Student: The target is a DUF1273 domain-containing protein from Oscillospiraceae.

Target sequence: MRTKTCFFIGHRDAPDVLCPLLSDAVERHIIEYGVTEFIVGHYGRFDAMAASAVRKAKERHPEVTLTLLIPYYPPTCDTSDYDCTYYPEGMENVPRPFAIVKANEHMIRHCSFLICYSCDYIGNTRRLVEYAKSCEKRGNLKVENLADLNAVYF

Starting binder: QYNRTKEGSFLLEILVVLAKLIRRTKDTGEKADYKAQMRAVAERFRRADPGDEEIYRKFEKYMN

The predicted pose of the binder on its target:
């Protein structure tokens, strides 16, 4: 049976007011989609908020695990606060300036779900979310964007 | 052609989050606080991108 996995991509300057929506999204992915493994980076406010939301959800859902994505060694943070670490195969051949982007692209191709925070802000986050949307169109990924402008029109 | 400033784009993302929070929040005081935050962010957005009135109007219903 294939483990259902969820990854996170969002702006490193994401605002704290986002936290309740992120908690709702995590819970929804556990209850409605059957996610048991959440994978998170460690490169900004959104990643920190996502890790916190999953840790809180684990109190209610003991089957859920939190995995740290490692784009290169040595990791830039204490790994003891995570259940596992994940270093994608082949990352040792990726030049350091590209490692975070390439690791994120790998996760978009290999996870079942993506929770993201990007709307109109130009940068790597927007490019990654656009890449994720193309994977969603092909049926390989389900994307939930917390900054989806269309959600507020209806 | 993309005309929105970087500041305006950032503020738009916050407006979307606040709209969702206003919709989901049941506590009257907490909801009023989110509406106050939205009014402040929306004024910053109007100053950053004054030509984006169509986008601003879509958030007006959440501020009341």
């Amino acid at each position: 049976m294939r483990t259902k996995t969820c990854f996170f991509i969002g702006h490193r300057d994401a605002p704290d007011v986002l936290c309740p929506l992120l908690s709702d999204a995590v819970e929804r992915h556990i209850i409605e989609y059957g996610v048991t493994e959440f994978i998170v980076g460690h490169y900004g406010r959104f990643d920190a908020m996502a890790a916190s939301a999953v840790r809180k959800a684990k109190e209610r859902h003991p089957e859920v695990t939190l995995t740290l994505l490692i784009p290169y060694y040595p990791p830039t943070c204490d790994t003891s606060d995570y259940d596992c670490t994940y270093y994608p195969e082949g990352m040792e051949n990726v030049p350091r300036p590209f490692a975070i982007v390439k690791a994120n692209e790998h996760m978009i191709r290999h996870c079942s779900f993506l929770i993201c925070y990007s709307c109109d802000y130009i940068g790597n986050t927007r490019r990654l979310v656009e890449y994720a949307k193309s994977c969603e169109k092909r049926g390989n990924l389900k994307v939930e964007n917390l900054a989806d402008l269309n959600a507020v029109y209806f | 052609q993309y005309n929105r400033t970087k500041e305006g784009s950032f503020l738009l993302e916050i407006l979307v989050v606040l709209a969702k929070l206003i919709r989901r929040t049941k506590d009257t005081g907490e909801k009023a606080d989110y509406k106050a935050q939205m009014r402040a962010v929306a004024e910053r957005f109007r100053r950053a991108d004054p030509g984006d009135e169509e986008i601003y109007r879509k958030f007006e219903k959440y501020m009341n």

Tutor: All structures and binding effects discussed here are computed predictions, not experimental measurements.

Student: What does the binder replacement R24K do?

Tutor: Arg24, in helix 1, forms a salt bridge with target Asp24. Lysine is predicted to be deleterious, so the starting design remains the baseline. Lys24 keeps the bridge, which suggests that arginine's reach or broad guanidinium group matters beyond its charge.

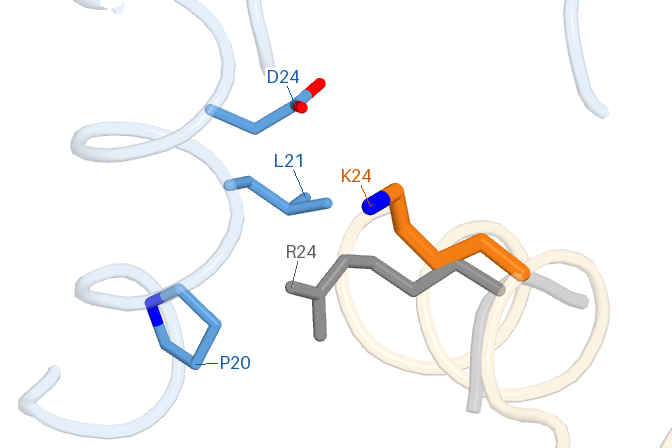
R24K is shown with the old side chain in gray, the new one in orange, and target Pro20, Leu21 and Asp24 in blue. These views use one predicted model apiece and draw its polar contacts as dashes; the discussion ignores those that don't recur across predictions.

Student: What about E13F?

Tutor: Glu13, also in helix 1, hydrogen-bonds to the target's His11 and Cys119 backbone, and lies against its Tyr117, Ser118, Cys119 and Ala147. This variant is predicted to be deleterious. Phe13 meets target Leu18, Tyr117, Ala147 and Leu149, but the binder shifts and its Arg4 loses a salt bridge to target Asp120. The ring may be too bulky for the original fit.

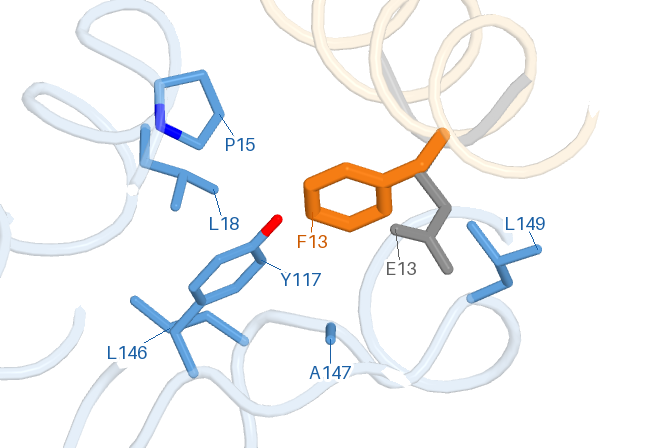
E13F is shown near target Leu18, Tyr117, Ala147 and Leu149, with the old binder overlaid on the new pose.

Student: And K20R?

Tutor: Lys20, in helix 1, rests on target Leu21 and hydrogen-bonds to the backbone of target Leu146. Arginine is predicted to be beneficial, and K20R enters the baseline. Arg20 keeps both contacts, presses against target Leu146 and forms a salt bridge with target Glu144, despite the like charge of target Arg28 nearby. Its larger head group may fit this surface better.

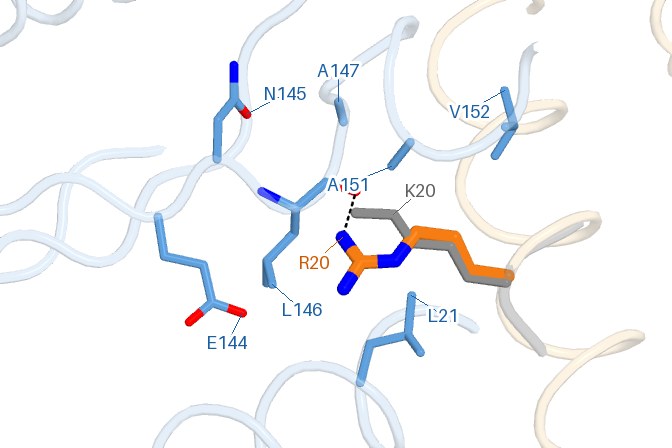
K20R appears beside target Leu21, Glu144 and Leu146.

Student: How does R23L fare?

Tutor: Arg23, in helix 1, hydrogen-bonds to the backbone of target Ala151. The replacement is predicted to be neutral and is not kept. Leu23 makes no lasting target contact, so that hydrogen bond seems dispensable, although contacts elsewhere also rearrange.

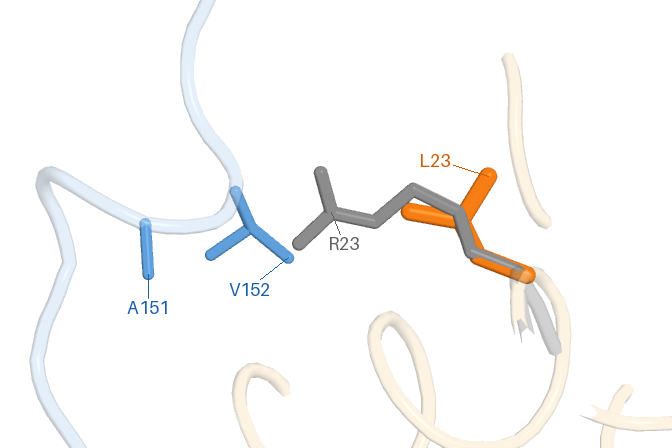
R23L is drawn with target Ala151 and Val152.

Student: What happens with R24Y?

Tutor: In the baseline, Arg24 lies against target Asp24 and pairs with its charge. Tyrosine there is predicted to be strongly deleterious. It finds no stable partner, and the lost salt bridge probably accounts for much of the cost.

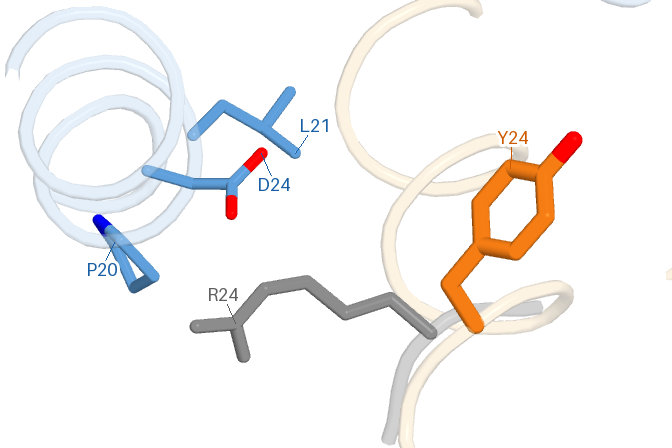
R24Y appears with target Pro20, Leu21 and Asp24.

Student: What does E13R do?

Tutor: It replaces the glutamate that hydrogen-bonds to the target's His11 and Cys119 backbone, and is predicted to be strongly deleterious. The binder adopts a different pose, with Arg13 hydrogen-bonding to the target's Tyr153 and the backbones of its Leu146 and Asp148. A long, positive side chain may not fit the original site.

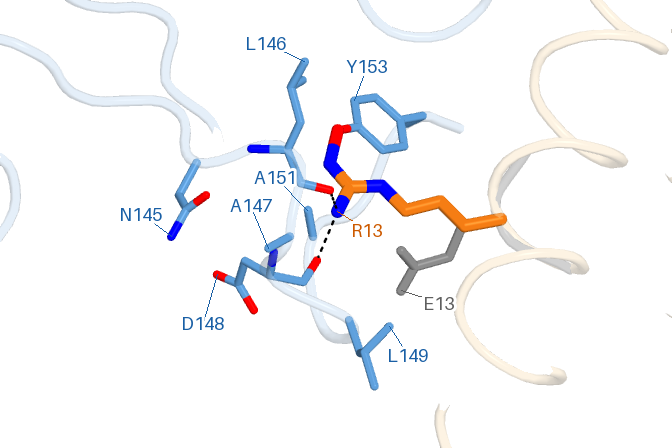
E13R is shown near target Leu146, Asp148 and Tyr153, with the old binder overlaid on the new pose.

Student: How about I14V?

Tutor: Ile14, in helix 1, only grazes target Pro15 and Tyr117. Valine is predicted to be neutral, leaving the baseline unchanged. It brushes the same residues, so the missing methyl group probably contributes little.

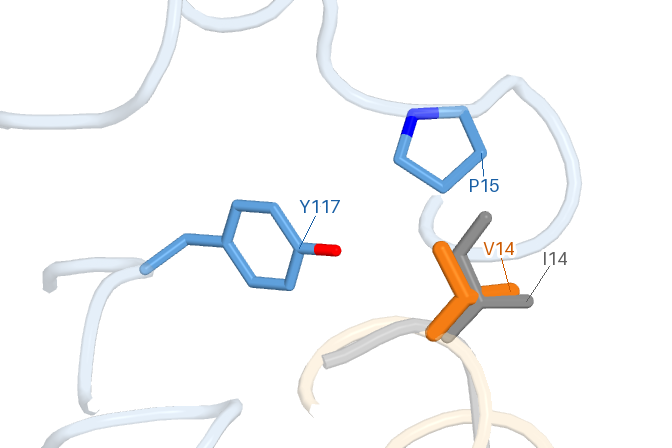
I14V is drawn beside target Pro15 and Tyr117.

Student: And I55M?

Tutor: Ile55 sits in helix 3, in marginal contact with target Tyr153. This replacement is predicted to be beneficial and joins K20R in the baseline. Met55 reaches target Leu149, plausibly because an unbranched, flexible chain can extend to that hydrophobic surface. Meanwhile, binder Ser9 loses its hydrogen bond to target Asp120, and binder Arg20 its packing against target Leu146.

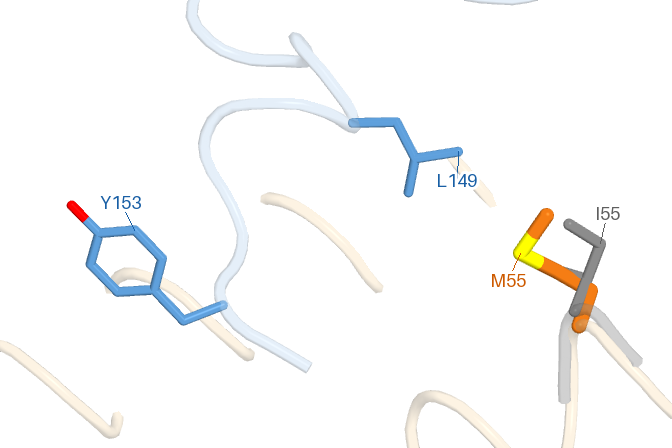
I55M appears with target Leu149 and Tyr153.

Student: What is the effect of L21F?

Tutor: The binder's Leu21, in helix 1, nestles against the target's Val17, Pro20 and Leu21. Phenylalanine is predicted to be strongly deleterious. The variant cannot be placed reliably on the target, so its contacts are unknown. Perhaps this patch has room for leucine but not a rigid ring.

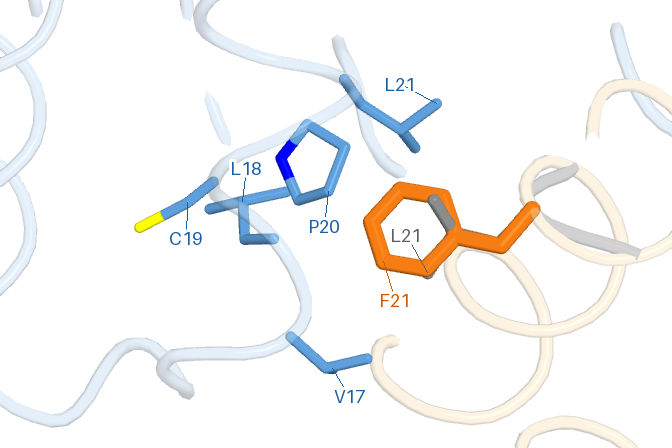
L21F is overlaid on the earlier design's pose, near target Val17, Pro20 and Leu21.

Student: What about the pair A19Q/K61R?

Tutor: Ala19, in helix 1, touches target Val152, while Lys61, in helix 3, has no regular target partner. Together the replacements are predicted to be strongly deleterious, and no dependable binding arrangement emerges. Glutamine might crowd target Val152, but this variant alone cannot separate the two changes.

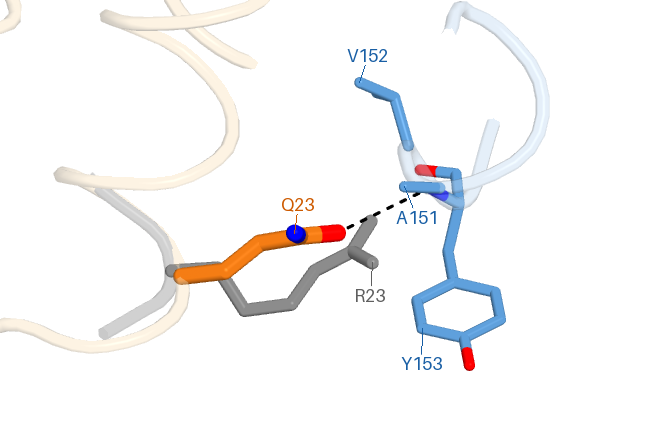

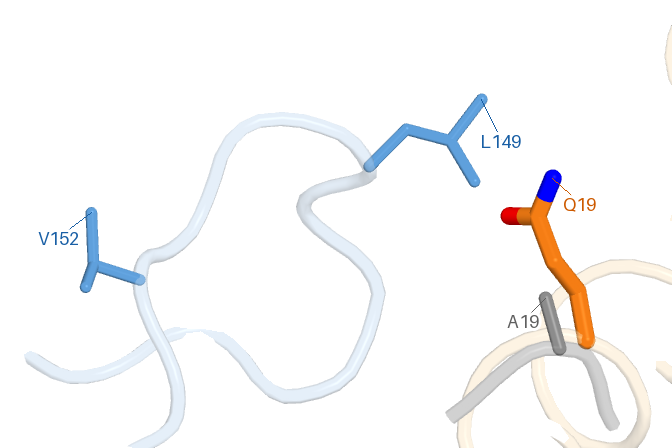

A19Q is drawn with target Leu149 and Val152.

Student: And R23Q, which comes just before that pair?

Tutor: In this baseline, Arg23 only skims target Ala151 and Val152. Glutamine is predicted to be neutral and is not adopted. It hydrogen-bonds to the backbone of target Tyr153, so an added bond need not improve predicted binding.

Student: How does I14E fare?

Tutor: Ile14 now rests against target Pro15. The change is predicted to be neutral, and isoleucine stays. Glu14 makes the same contact, suggesting an edge position where a charge can remain in water.

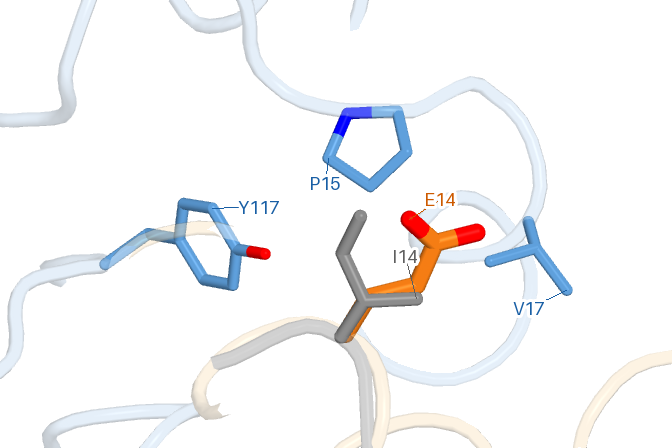
I14E appears beside target Pro15, Val17 and Tyr117.

Student: What does K6R do?

Tutor: Lys6, early in helix 1, leans on target Tyr121. Arginine is predicted to be neutral and is not carried forward. It makes only glancing contact with that ring, so close packing here seems to matter little.

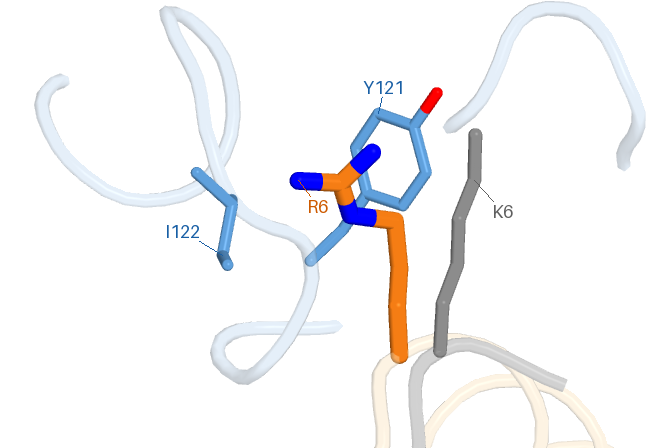
K6R is shown with target Tyr121 and Ile122.

Student: And R23I?

Tutor: Arg23 still lies at the fringe of target Ala151 and Val152. This variant, too, is predicted to be neutral, so the baseline stands. Ile23 has no persistent target contact. With leucine, glutamine and isoleucine all tolerated, position 23 appears to carry little of the interface.

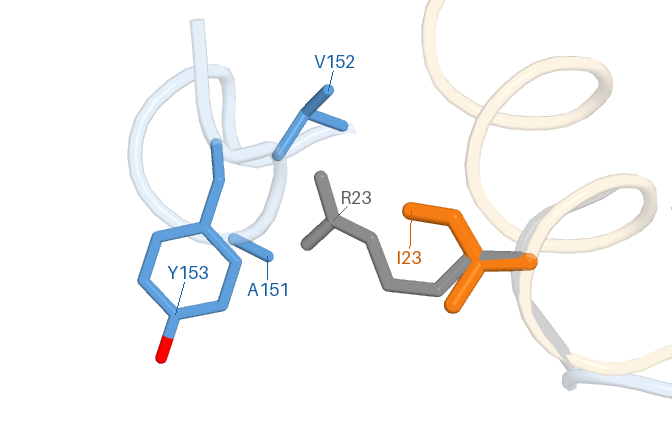
R23I is drawn near target Ala151, Val152 and Tyr153.

Student: What happens with E13Y/F59Q?

Tutor: Glu13 sits by the target's His11, Ala147 and Tyr117 to Cys119, and Phe59, in helix 3, contacts target Val152. The pair is predicted to be strongly deleterious. In a different pose, Tyr13 meets target Leu21, Leu149 and Val152, while Gln59 has no stable partner. Bulk at position 13 would fit the earlier variants, but losing Phe59 may also contribute.

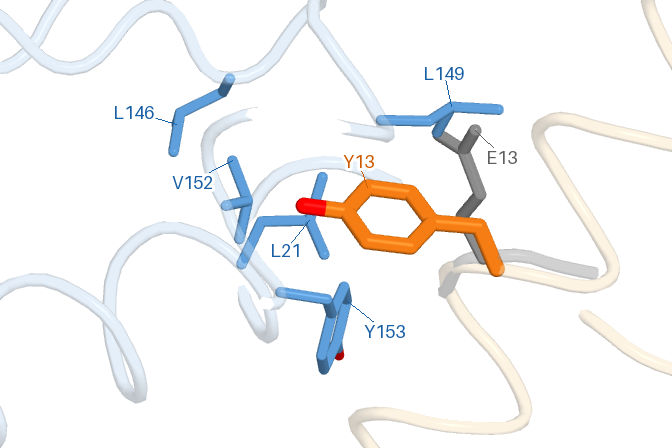
E13Y is shown near target Leu21, Leu149 and Val152, with the old binder overlaid on the new pose.

Student: How about R24F?

Tutor: Arg24 supplies both packing and a salt bridge at target Asp24. Replacing it with phenylalanine is predicted to be strongly deleterious. The ring still touches that aspartate but cannot pair with its charge, so contact alone seems insufficient.

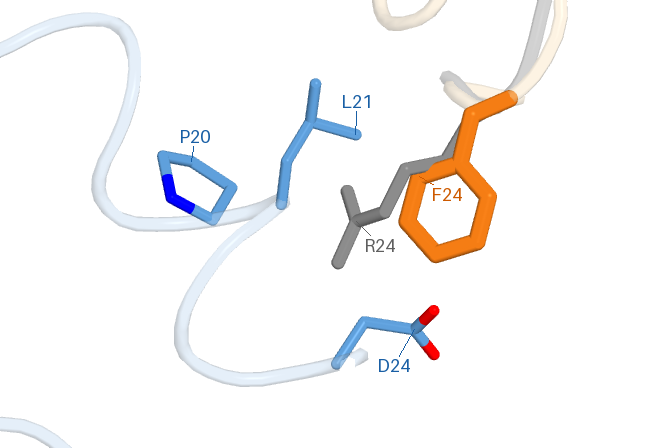
R24F appears with target Pro20, Leu21 and Asp24.

Student: What does K61R do by itself?

Tutor: Lys61 makes no sustained contact with the target. Alone, the replacement is predicted to be neutral and is not kept, although Arg61 lies against target Phe154 and hydrogen-bonds to its backbone. This points to A19Q as the likely source of the damage in A19Q/K61R.

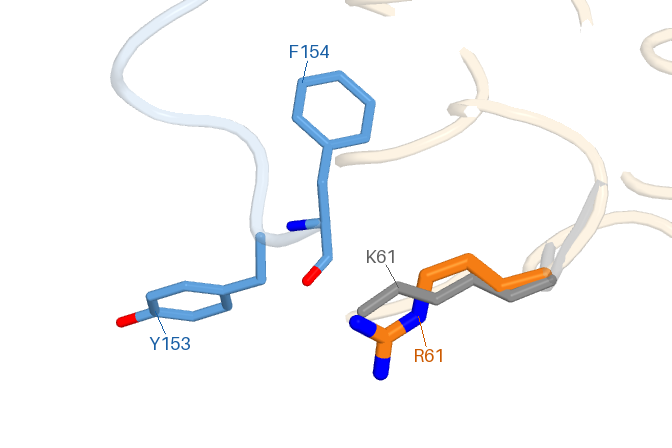
K61R is drawn beside target Tyr153 and Phe154.

Student: And R20K?

Tutor: Arg20 currently touches target Leu21 and hydrogen-bonds to the backbone of target Leu146, close to target Arg28. Returning to lysine is predicted to be deleterious. Lys20 keeps both the packing and the hydrogen bond, and this baseline shows no bridge to target Glu144, so the contacts do not explain arginine's advantage.

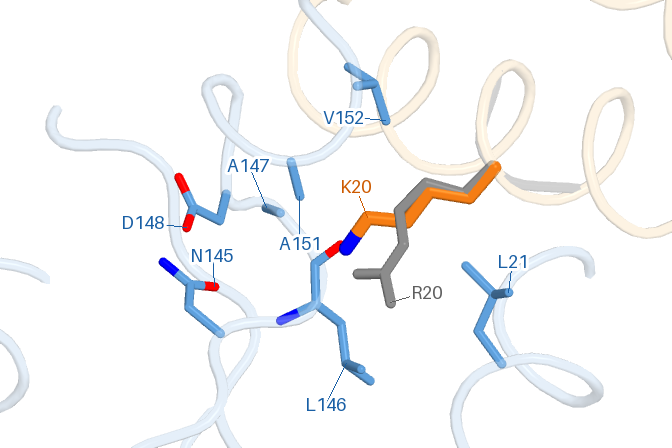
R20K is shown with target Leu21, Leu146 and Ala151.

Student: What about E13A/K61N?

Tutor: Glu13 has its hydrogen bonds to the target's His11 and Cys119 backbone, along with the surrounding packing, while Lys61 lacks a steady partner. The combination is predicted to be beneficial and becomes the baseline. Ala13 touches only target Tyr117, and Asn61 remains unengaged. Binder Ser9 gains contact with target Cys119, and binder Tyr62 with target Tyr153. Alanine may let helix 1 settle without burying a charge, but neither replacement appears alone, so the credit cannot be assigned.

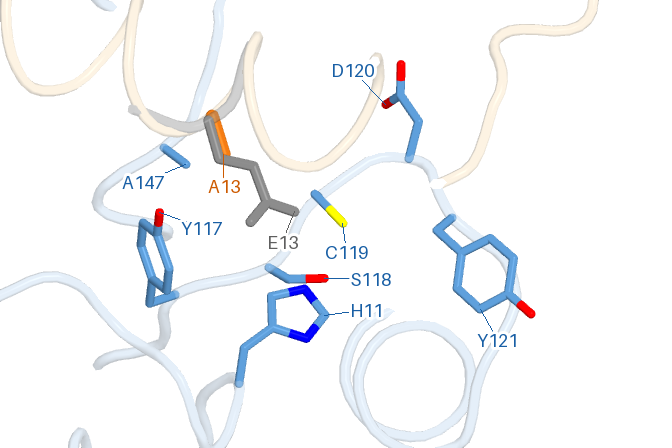
E13A appears with target His11, Tyr117, Cys119 and Ala147.

Student: Which design is best overall?

Tutor: The one carrying E13A/K20R/I55M/K61N. It is predicted to be far better than the start, with a confidently modelled interface.

Final binder: QYNRTKEGSFLLAILVVLARLIRRTKDTGEKADYKAQMRAVAERFRRADPGDEEMYRKFENYMN

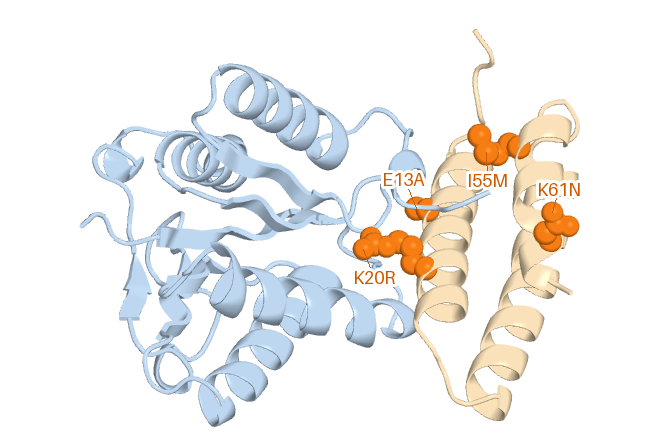
The whole final complex shows the target in pale blue and the binder in pale orange, with side chains that differ from the start as orange spheres.

Student: So what does this target want from a binder?

Tutor: The predictions favor a nonpolar face on helix 1. Binder Val17 and Leu21 cover the patch around the target's own Val17 and Leu21, while binder Val16 and Ala19 meet the region around target Val152. From helix 3, methionine at 55 reaches target Leu149, and binder Lys58, Phe59 and Tyr62 line the target's C-terminal residues. Binder Arg4 pairs with target Asp120, though this contact, like several others, is never probed directly.

Within the binder, arginine is favored over lysine both at 20, by the target's Leu146 backbone, and at 24, opposite target Asp24. Leucine suits position 21, and small side chains appear to suit 13 and 19, although that evidence involves paired replacements. Positions 6, 14, 23 and 61 tolerate the changes tried. The predictions argue against bulky residues at 13, aromatic rings at 24, phenylalanine at 21 and probably glutamine at 19.